User: Which surface of the target does this minibinder cover? The target is exosome complex component RRP4-like, from Euteleostomi.

Target sequence: MGSIPADCTKSGTMQCKLCQGVLVVVSPSLVKRQKSHFHNLPCGASIILGNNGYVWLYPTPDQQDEEAGGCHFTSLEPVSRSDREVISRLRNCLLALAAHMVLLYDTSVIYCYESSLSHQIKDILKPEVMEEIALETRLRLVQQ

Starting binder: QNYEGYLKIILVKMGKDKYKIGIISPEKAGTRFVDVSKKEAKKIVKKYKKKNEKVYVIEIIFN

The two are predicted to dock like this:
């Protein structure tokens, strides 16, 4: 039951409380050391990978002014259903990678996300699916 | 996790005196990050904790 955004659907304030972004905490040893810790992923979400194991997922801002580089968001606009689904899928992918000791960085995260697309978001948390998408990710990482 | 309904402060330590801070409130969508010094970050966190009963600070560290 721990992944429920039930309160997100309760009052119509869901986008403001639970769907703006998600914290995932992993072992610091699983976060690959890189020069950049902010990544805009091609799936439409962004990720902050902290070396202390704190990982923040949020929808990528869509304003072009952000070419100056910072994190940015449009205030008071609701998070789209598409954005919420991408964030939820990524969160589950991070849990799968962490459970199978796959190092976390922009490449491993997006590879796992792509492998997960053949599964429903809720099914990703099933042990057999977690194992499958983590293995596929590991194999792709070796090929690169 | 019992931080439902909390105002969340994402504090990203970029370096010794270089932080990014983002405030996530129940009334707003998205996450906004502003570049701040360590002193400014502490002042902002203190301000929100004084004004709000339920504040959760999430610290992300790069070093």
């Amino acid at each position: 039951m721990g992944s429920i955004p039930a309160d997100c659907t309760k009052s119509g304030t869901m986008q403001c409380k639970l769907c703006q972004g998600v914290l995932v905490v992993v072992s610091p040893s699983l976060v690959k050391r890189q020069k950049s810790h902010f990544h805009n992923l091609p799936c439409g979400a962004s990720i902050i990978l902290g070396n202390n194991g704190y990982v923040w997922l949020y929808p990528t801002p869509d304003q072009q002014d952000e070419e100056a580089g910072g994190c940015h968001f449009t205030s008071l606009e609701p998070v789209s259903r598409s954005d919420r689904e991408v964030i939820s899928r990524l969160r589950n992918c991070l849990l799968a990678l962490a459970a199978h000791m796959v190092l976390l960085y922009d490449t491993s995260v997006i590879y796992c996300y792509e492998s997960s697309l053949s599964h429903q978001i809720k099914d990703i948390l099933k042990p057999e699916v977690m194992e499958e998408i983590a293995l596929e990710t590991r194999l792709r990482l070796v090929q690169q | 996790q019992n931080y439902e309904g909390y105002l969340k402060i994402i504090l990203v330590k970029m370096g010794k005196d270089k932080y990014k801070i983002g405030i996530i409130s129940p009334e707003k969508a998205g996450t906004r990050f502003v570049d701040v010094s360590k002193k400014e970050a502490k002042k902002i966190v203190k301000k929100y904790k004084k004004k709000n009963e339920k504040v959760y600070v999430i610290e992300i560290i790069f070093n």

Expert: It covers a patch of target strands bearing Leu23, Phe38, Ile48 and Trp56, bordered by loops whose Gln20, Asn51 and Asn52 form hydrogen bonds with the binder's backbone. All structures and binding outcomes here are computed predictions, not assay measurements.

User: Would the Glu4Tyr variant bind more weakly than the starting design, or more strongly?

Expert: Probably neither; the prediction is roughly equal. The binder's loop residue Glu4 has no stable target contact, and the variant's placement is too uncertain to say what tyrosine does. The mutation is left out.

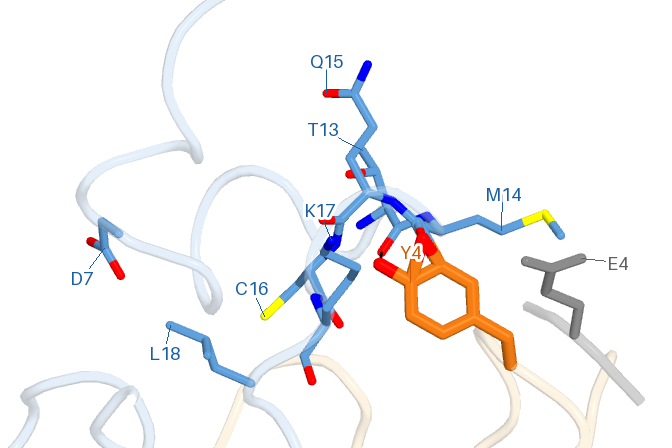
Glu4Tyr near target Gln15, Cys16 and Leu18, with the old side chain gray, the new one orange and target residues blue. These views use one predicted model apiece and draw its polar contacts as dashes; a bond that most other predictions lack is treated as absent in the text.

User: Is Ala29Pro predicted to strengthen or weaken binding?

Expert: Neither; predicted binding stays about the same. The binder's Ala29, in a loop, rests against target Pro78. Proline would stiffen that loop, but the variant cannot be placed reliably, and the starting design remains the running best.

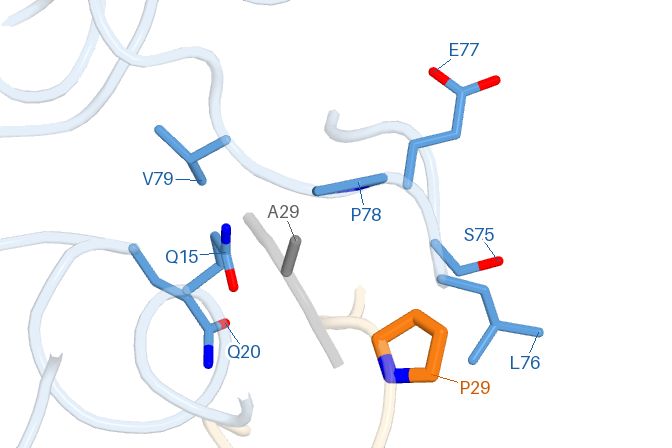
Ala29Pro laid onto the earlier pose, with target Gln20 and Pro78.

User: Is the binder improved by Ile24Ser?

Expert: It appears so in the prediction, and this becomes the running best. On the binder's second strand, isoleucine lies against target Gln20 and Trp56. Serine still touches Trp56 but hydrogen-bonds to Gln20 through both backbone and side chain, which plausibly suits that polar amide better. The binder also moves, and its Thr31 gains a hydrogen bond to Trp56.

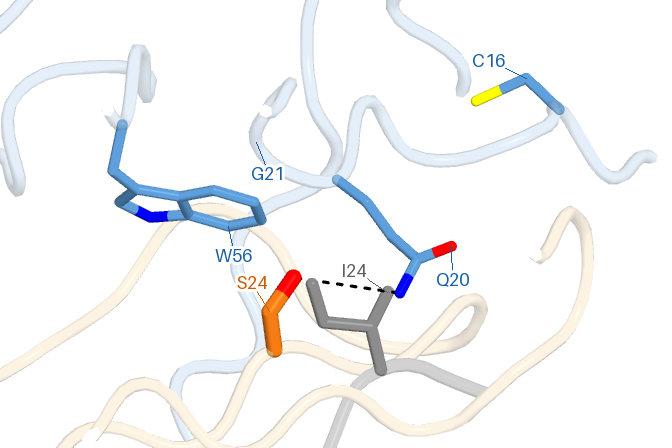
Ile24Ser with target Gln20 and Trp56.

User: Does binding survive Phe33Leu intact?

Expert: Yes, predicted binding holds level, and the running best stands. The binder's loop residue Phe33 nestles among target Phe38, Ile48 and Tyr58, whereas leucine meets Leu18 in an altered pose. Binder Ser24 gains a hydrogen bond to the target's Cys19 backbone, perhaps offsetting lost contacts with Phe38, Gln20 and Trp56.

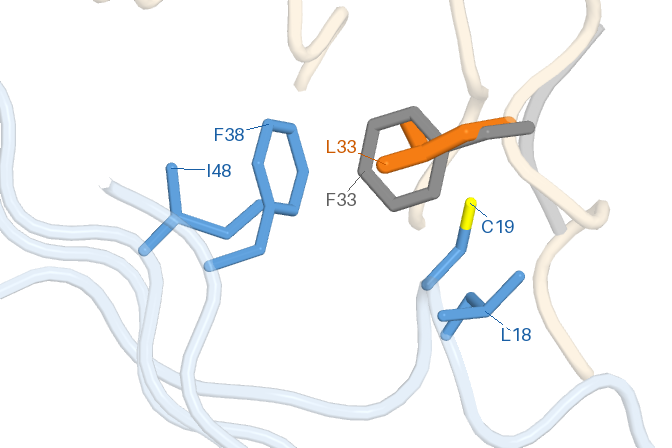
Phe33Leu with target Leu18, Phe38 and Ile48, the old binder laid onto the new pose.

User: Is binding better after Ile23Pro, or not?

Expert: It is predicted to be far worse, so isoleucine stays. This second-strand binder residue has no steady hold on the target, and the variant's pose is uncertain. Proline lacks the backbone NH used in strand pairing, so it may damage the binder's own sheet.

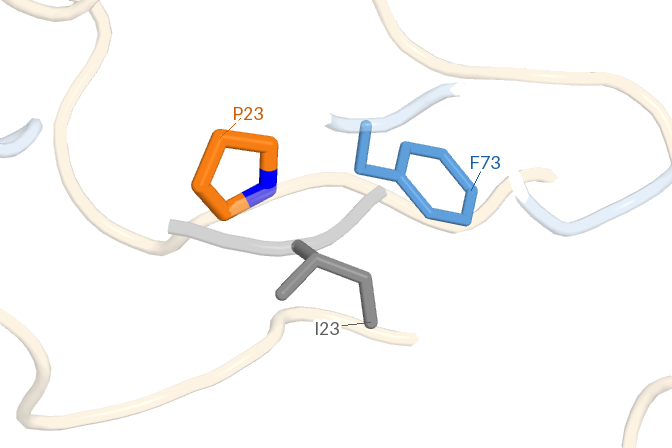
Ile23Pro laid onto the earlier pose, with target Phe73.

User: Would the Phe62Tyr variant bind more weakly than the running best, or more strongly?

Expert: About equally, by prediction, so it is not adopted. Near the binder's C-terminus, Phe62 contacts target His37, Phe38, Ile48 and Gly50. As the binder shifts, tyrosine trades the last two for Ser36 and a hydrogen bond to the Lys35 backbone, apparently an even exchange. Both keep a backbone bond to Asn51.

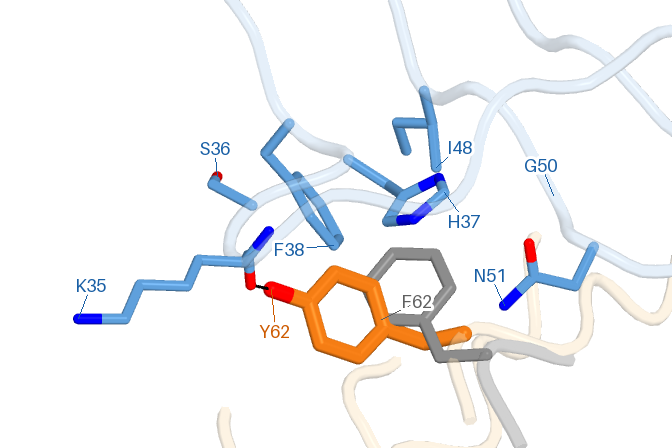
Phe62Tyr with target Lys35, His37 and Phe38.

User: Is Pro26Asp predicted to strengthen or weaken binding?

Expert: To weaken it, so proline stays. The binder's Pro26 only grazes target Leu18 and Gln20, and aspartate finds no lasting partner. The binder moves, losing its Ser24 backbone bond to Gln20 and its Thr31 bond to Trp56. Proline's rigidity may hold this loop in shape.

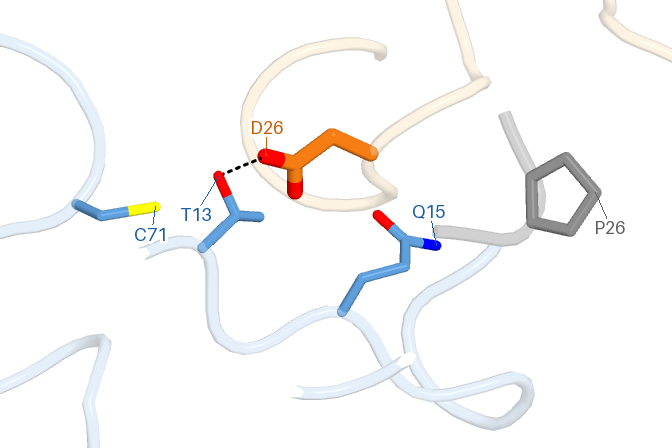
Pro26Asp with target Thr13, Gln15 and Cys71, the old binder laid onto the new pose.

User: Does Glu27Asp improve the binder?

Expert: It appears not; predicted binding hardly changes, and glutamate stays. This binder loop residue merely brushes target Leu18. The shorter aspartate keeps the charge and loses a contact that probably matters little.

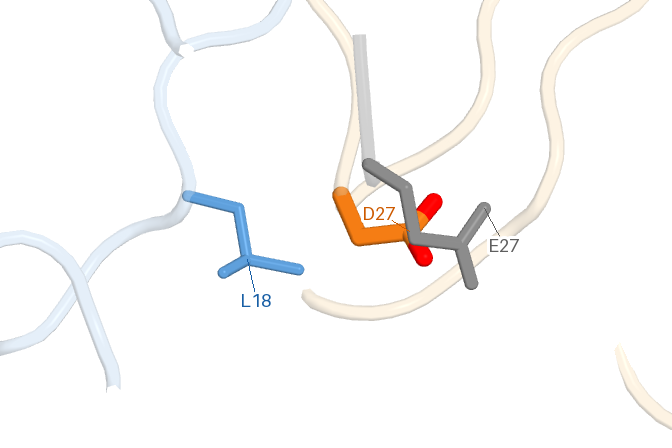
Glu27Asp with target Leu18.

User: Does binding come through Ser24Trp intact?

Expert: Yes, it is predicted to be about the same, and serine is retained. Tryptophan gives up the hydrogen bonds to target Gln20 but spreads across Gln20, Trp56, Tyr58 and Pro59, while binder Thr31 loses Trp56 and Tyr58. Broad ring contact may compensate for the lost bonds.

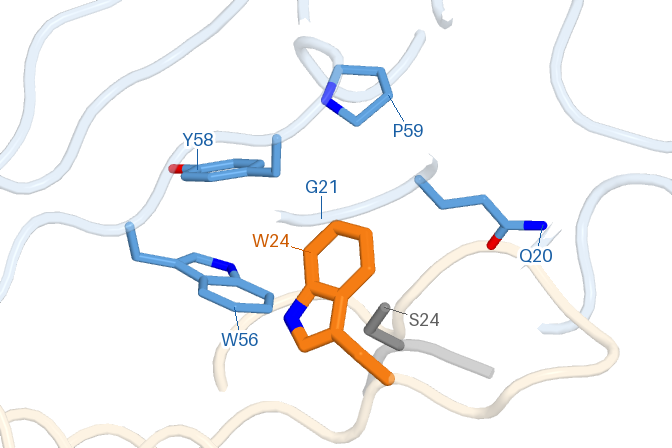
Ser24Trp with target Gln20, Trp56, Tyr58 and Pro59.

User: With Ser24 in place, is binding better after Ala29Pro?

Expert: Predicted binding is better, yes, making this the running best. Here the binder's alanine only skims target Leu18, while proline settles against Cys19 and Gln20 in an adjusted pose. Since this mutation is neutral in the starting design, its benefit seems to depend on how Ser24 positions the loop.

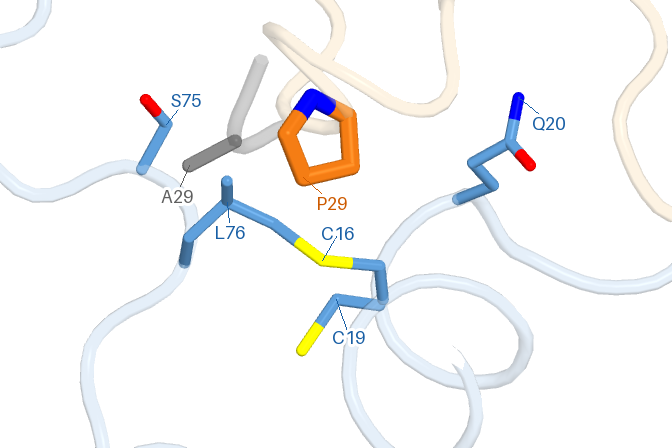
Ala29Pro with target Cys19 and Gln20, the old binder laid onto the new pose.

User: Would the Ile60Trp variant bind more weakly or more strongly?

Expert: Far more weakly, the prediction says, and it is dropped. Ile60, on the binder's fourth strand, lies against target Ile48. The variant has no dependable pose, but tryptophan may be too bulky for this spot.

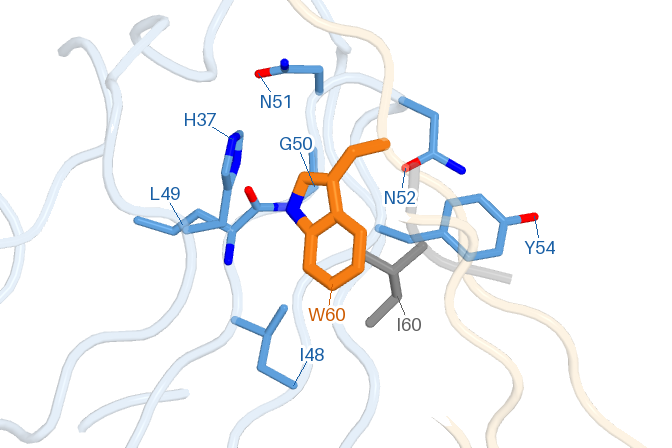
Ile60Trp laid onto the earlier pose, with target Ile48, Gly50 and Asn51.

User: Is Phe33Met expected to strengthen or weaken binding?

Expert: It is predicted to weaken it greatly, so phenylalanine stays. The binder's ring contacts target Phe38, Ile48 and Tyr58, whereas methionine scarcely reaches Ile48 in a changed pose. Leucine also leaves this cluster without a predicted penalty, but in an earlier design and with new contacts that may compensate.

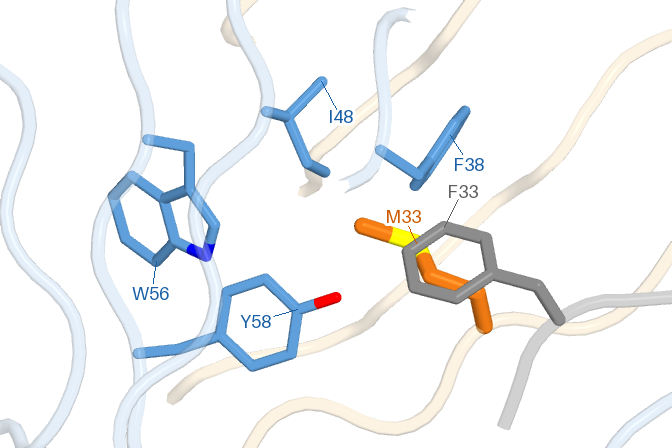
Phe33Met with target Phe38, Ile48 and Tyr58.

User: Is the binder improved by Thr31Val?

Expert: It appears not; predicted binding worsens sharply, and threonine stays. In the running best, this binder loop residue only lightly touches target Gln20, Trp56, Tyr58 and Pro61. Valine just grazes Cys19 as the binder moves, breaking the backbone bonds from binder Tyr6 and Ser24 to Gln20, and Pro29's contact with Cys19. The side chains are similar in shape, which implicates threonine's hydroxyl, though its own contacts don't explain the loss.

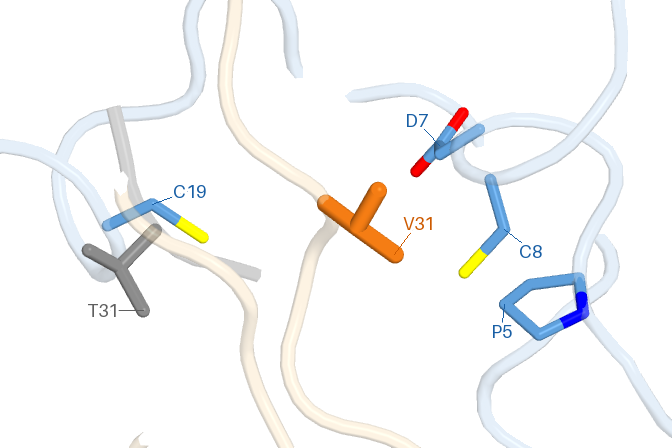
Thr31Val with target Cys8 and Cys19, the old binder laid onto the new pose.

User: Does binding survive Ile60Gln intact?

Expert: No, it is predicted to weaken, and isoleucine stays. Glutamine leaves target Ile48 for His37 and Phe38, with a backbone bond to Asn51. The repositioned binder gains some contacts, but its Pro29 loses Cys19 and Gln20, and its Ile58 loses Leu23. Together with the tryptophan result, this suggests that position 60 needs a moderately sized hydrophobic side chain.

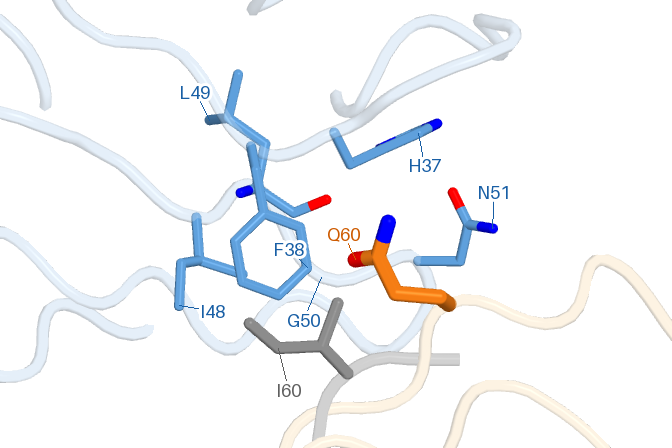
Ile60Gln with target His37, Phe38 and Ile48, the old binder laid onto the new pose.

User: Is binding better after Phe62Ala, or not?

Expert: Far better in the prediction, and this becomes the running best. Alanine gives up the ring's contacts with target Phe38, Ile48 and Gly50, but still touches His37 and bonds to it through the backbone. The binder shifts, and its Asn63 gains a backbone bond to Asn51. A small side chain may let the tail settle as neither phenylalanine nor tyrosine allows.

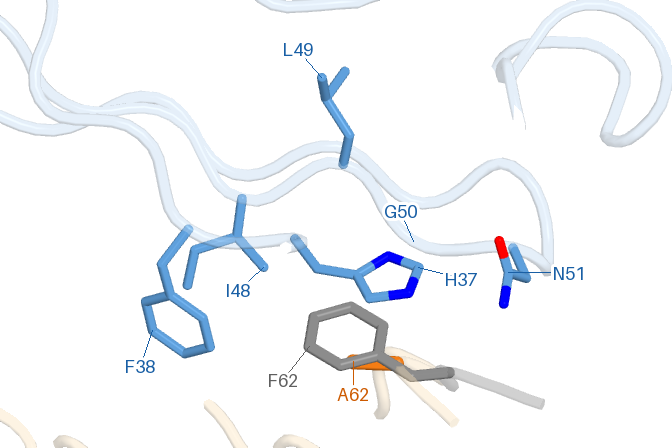
Phe62Ala with target His37, Phe38 and Asn51.

User: Would the Lys8Arg variant bind more weakly or more strongly?

Expert: Much more weakly, by prediction, so lysine stays. On the binder's first strand, both side chains lie against target Trp56, and arginine adds a hydrogen bond to the Gly21 backbone. However, the binder's Tyr6 and Ser24 lose their backbone bonds to Gln20, and Pro29 leaves Cys19. The larger head group may push the binder out of position.

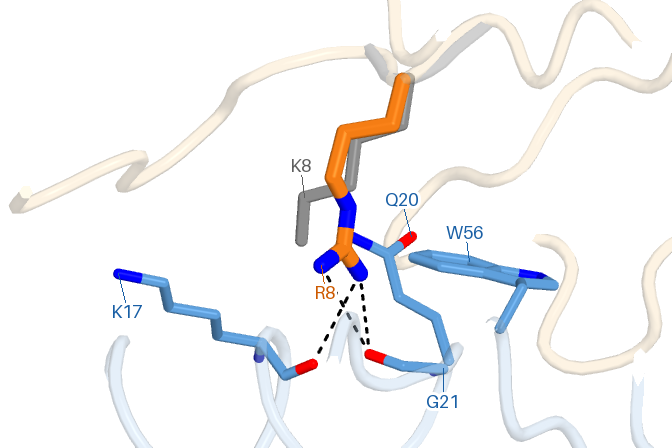
Lys8Arg with target Gln20, Gly21 and Trp56.

User: Which design is best overall?

Expert: Ile24Ser/Ala29Pro/Phe62Ala, which has a confidently modelled interface and far better predicted binding than the start.

Final binder: QNYEGYLKIILVKMGKDKYKIGISSPEKPGTRFVDVSKKEAKKIVKKYKKKNEKVYVIEIIAN

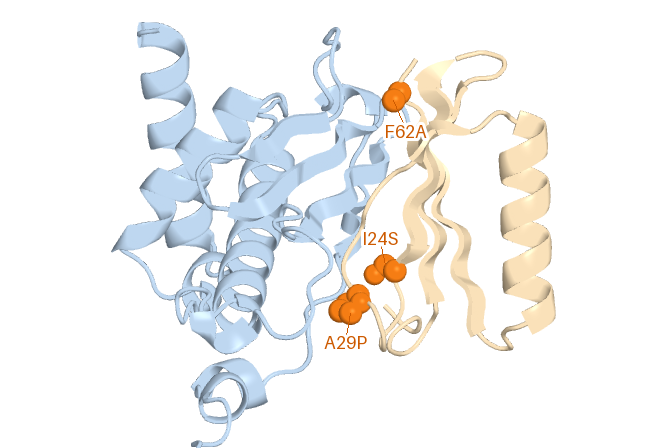
The final complex, target pale blue and binder pale orange, with the changed side chains as orange spheres.

User: What does this target want from a binder?

Expert: The predictions favor a hydrophobic center with hydrogen bonds on either side. In the center, binder Ile10 and Ile58 cover target Trp56, Val12 and Met14 meet Phe38, aromatic Phe33 contacts Phe38, Ile48 and Tyr58, and mid-sized Ile60 meets Ile48.

On one side, target Gln20 bonds with binder Tyr6 and Ser24, although tryptophan at 24 does about as well. Prolines at 26 and 29, threonine at 31 and lysine at 8 appear to support this arrangement. On the other, the binder's backbone at 59 and 61 to 63 bonds with target Asn52, Asn51 and His37, with small alanine favored at 62.

The predictions disfavor proline at strand position 23, aspartate at 26, valine at 31, methionine at 33, tryptophan or glutamine at 60, and arginine at 8, whose extra hydrogen bond comes with the loss of bonds to Gln20.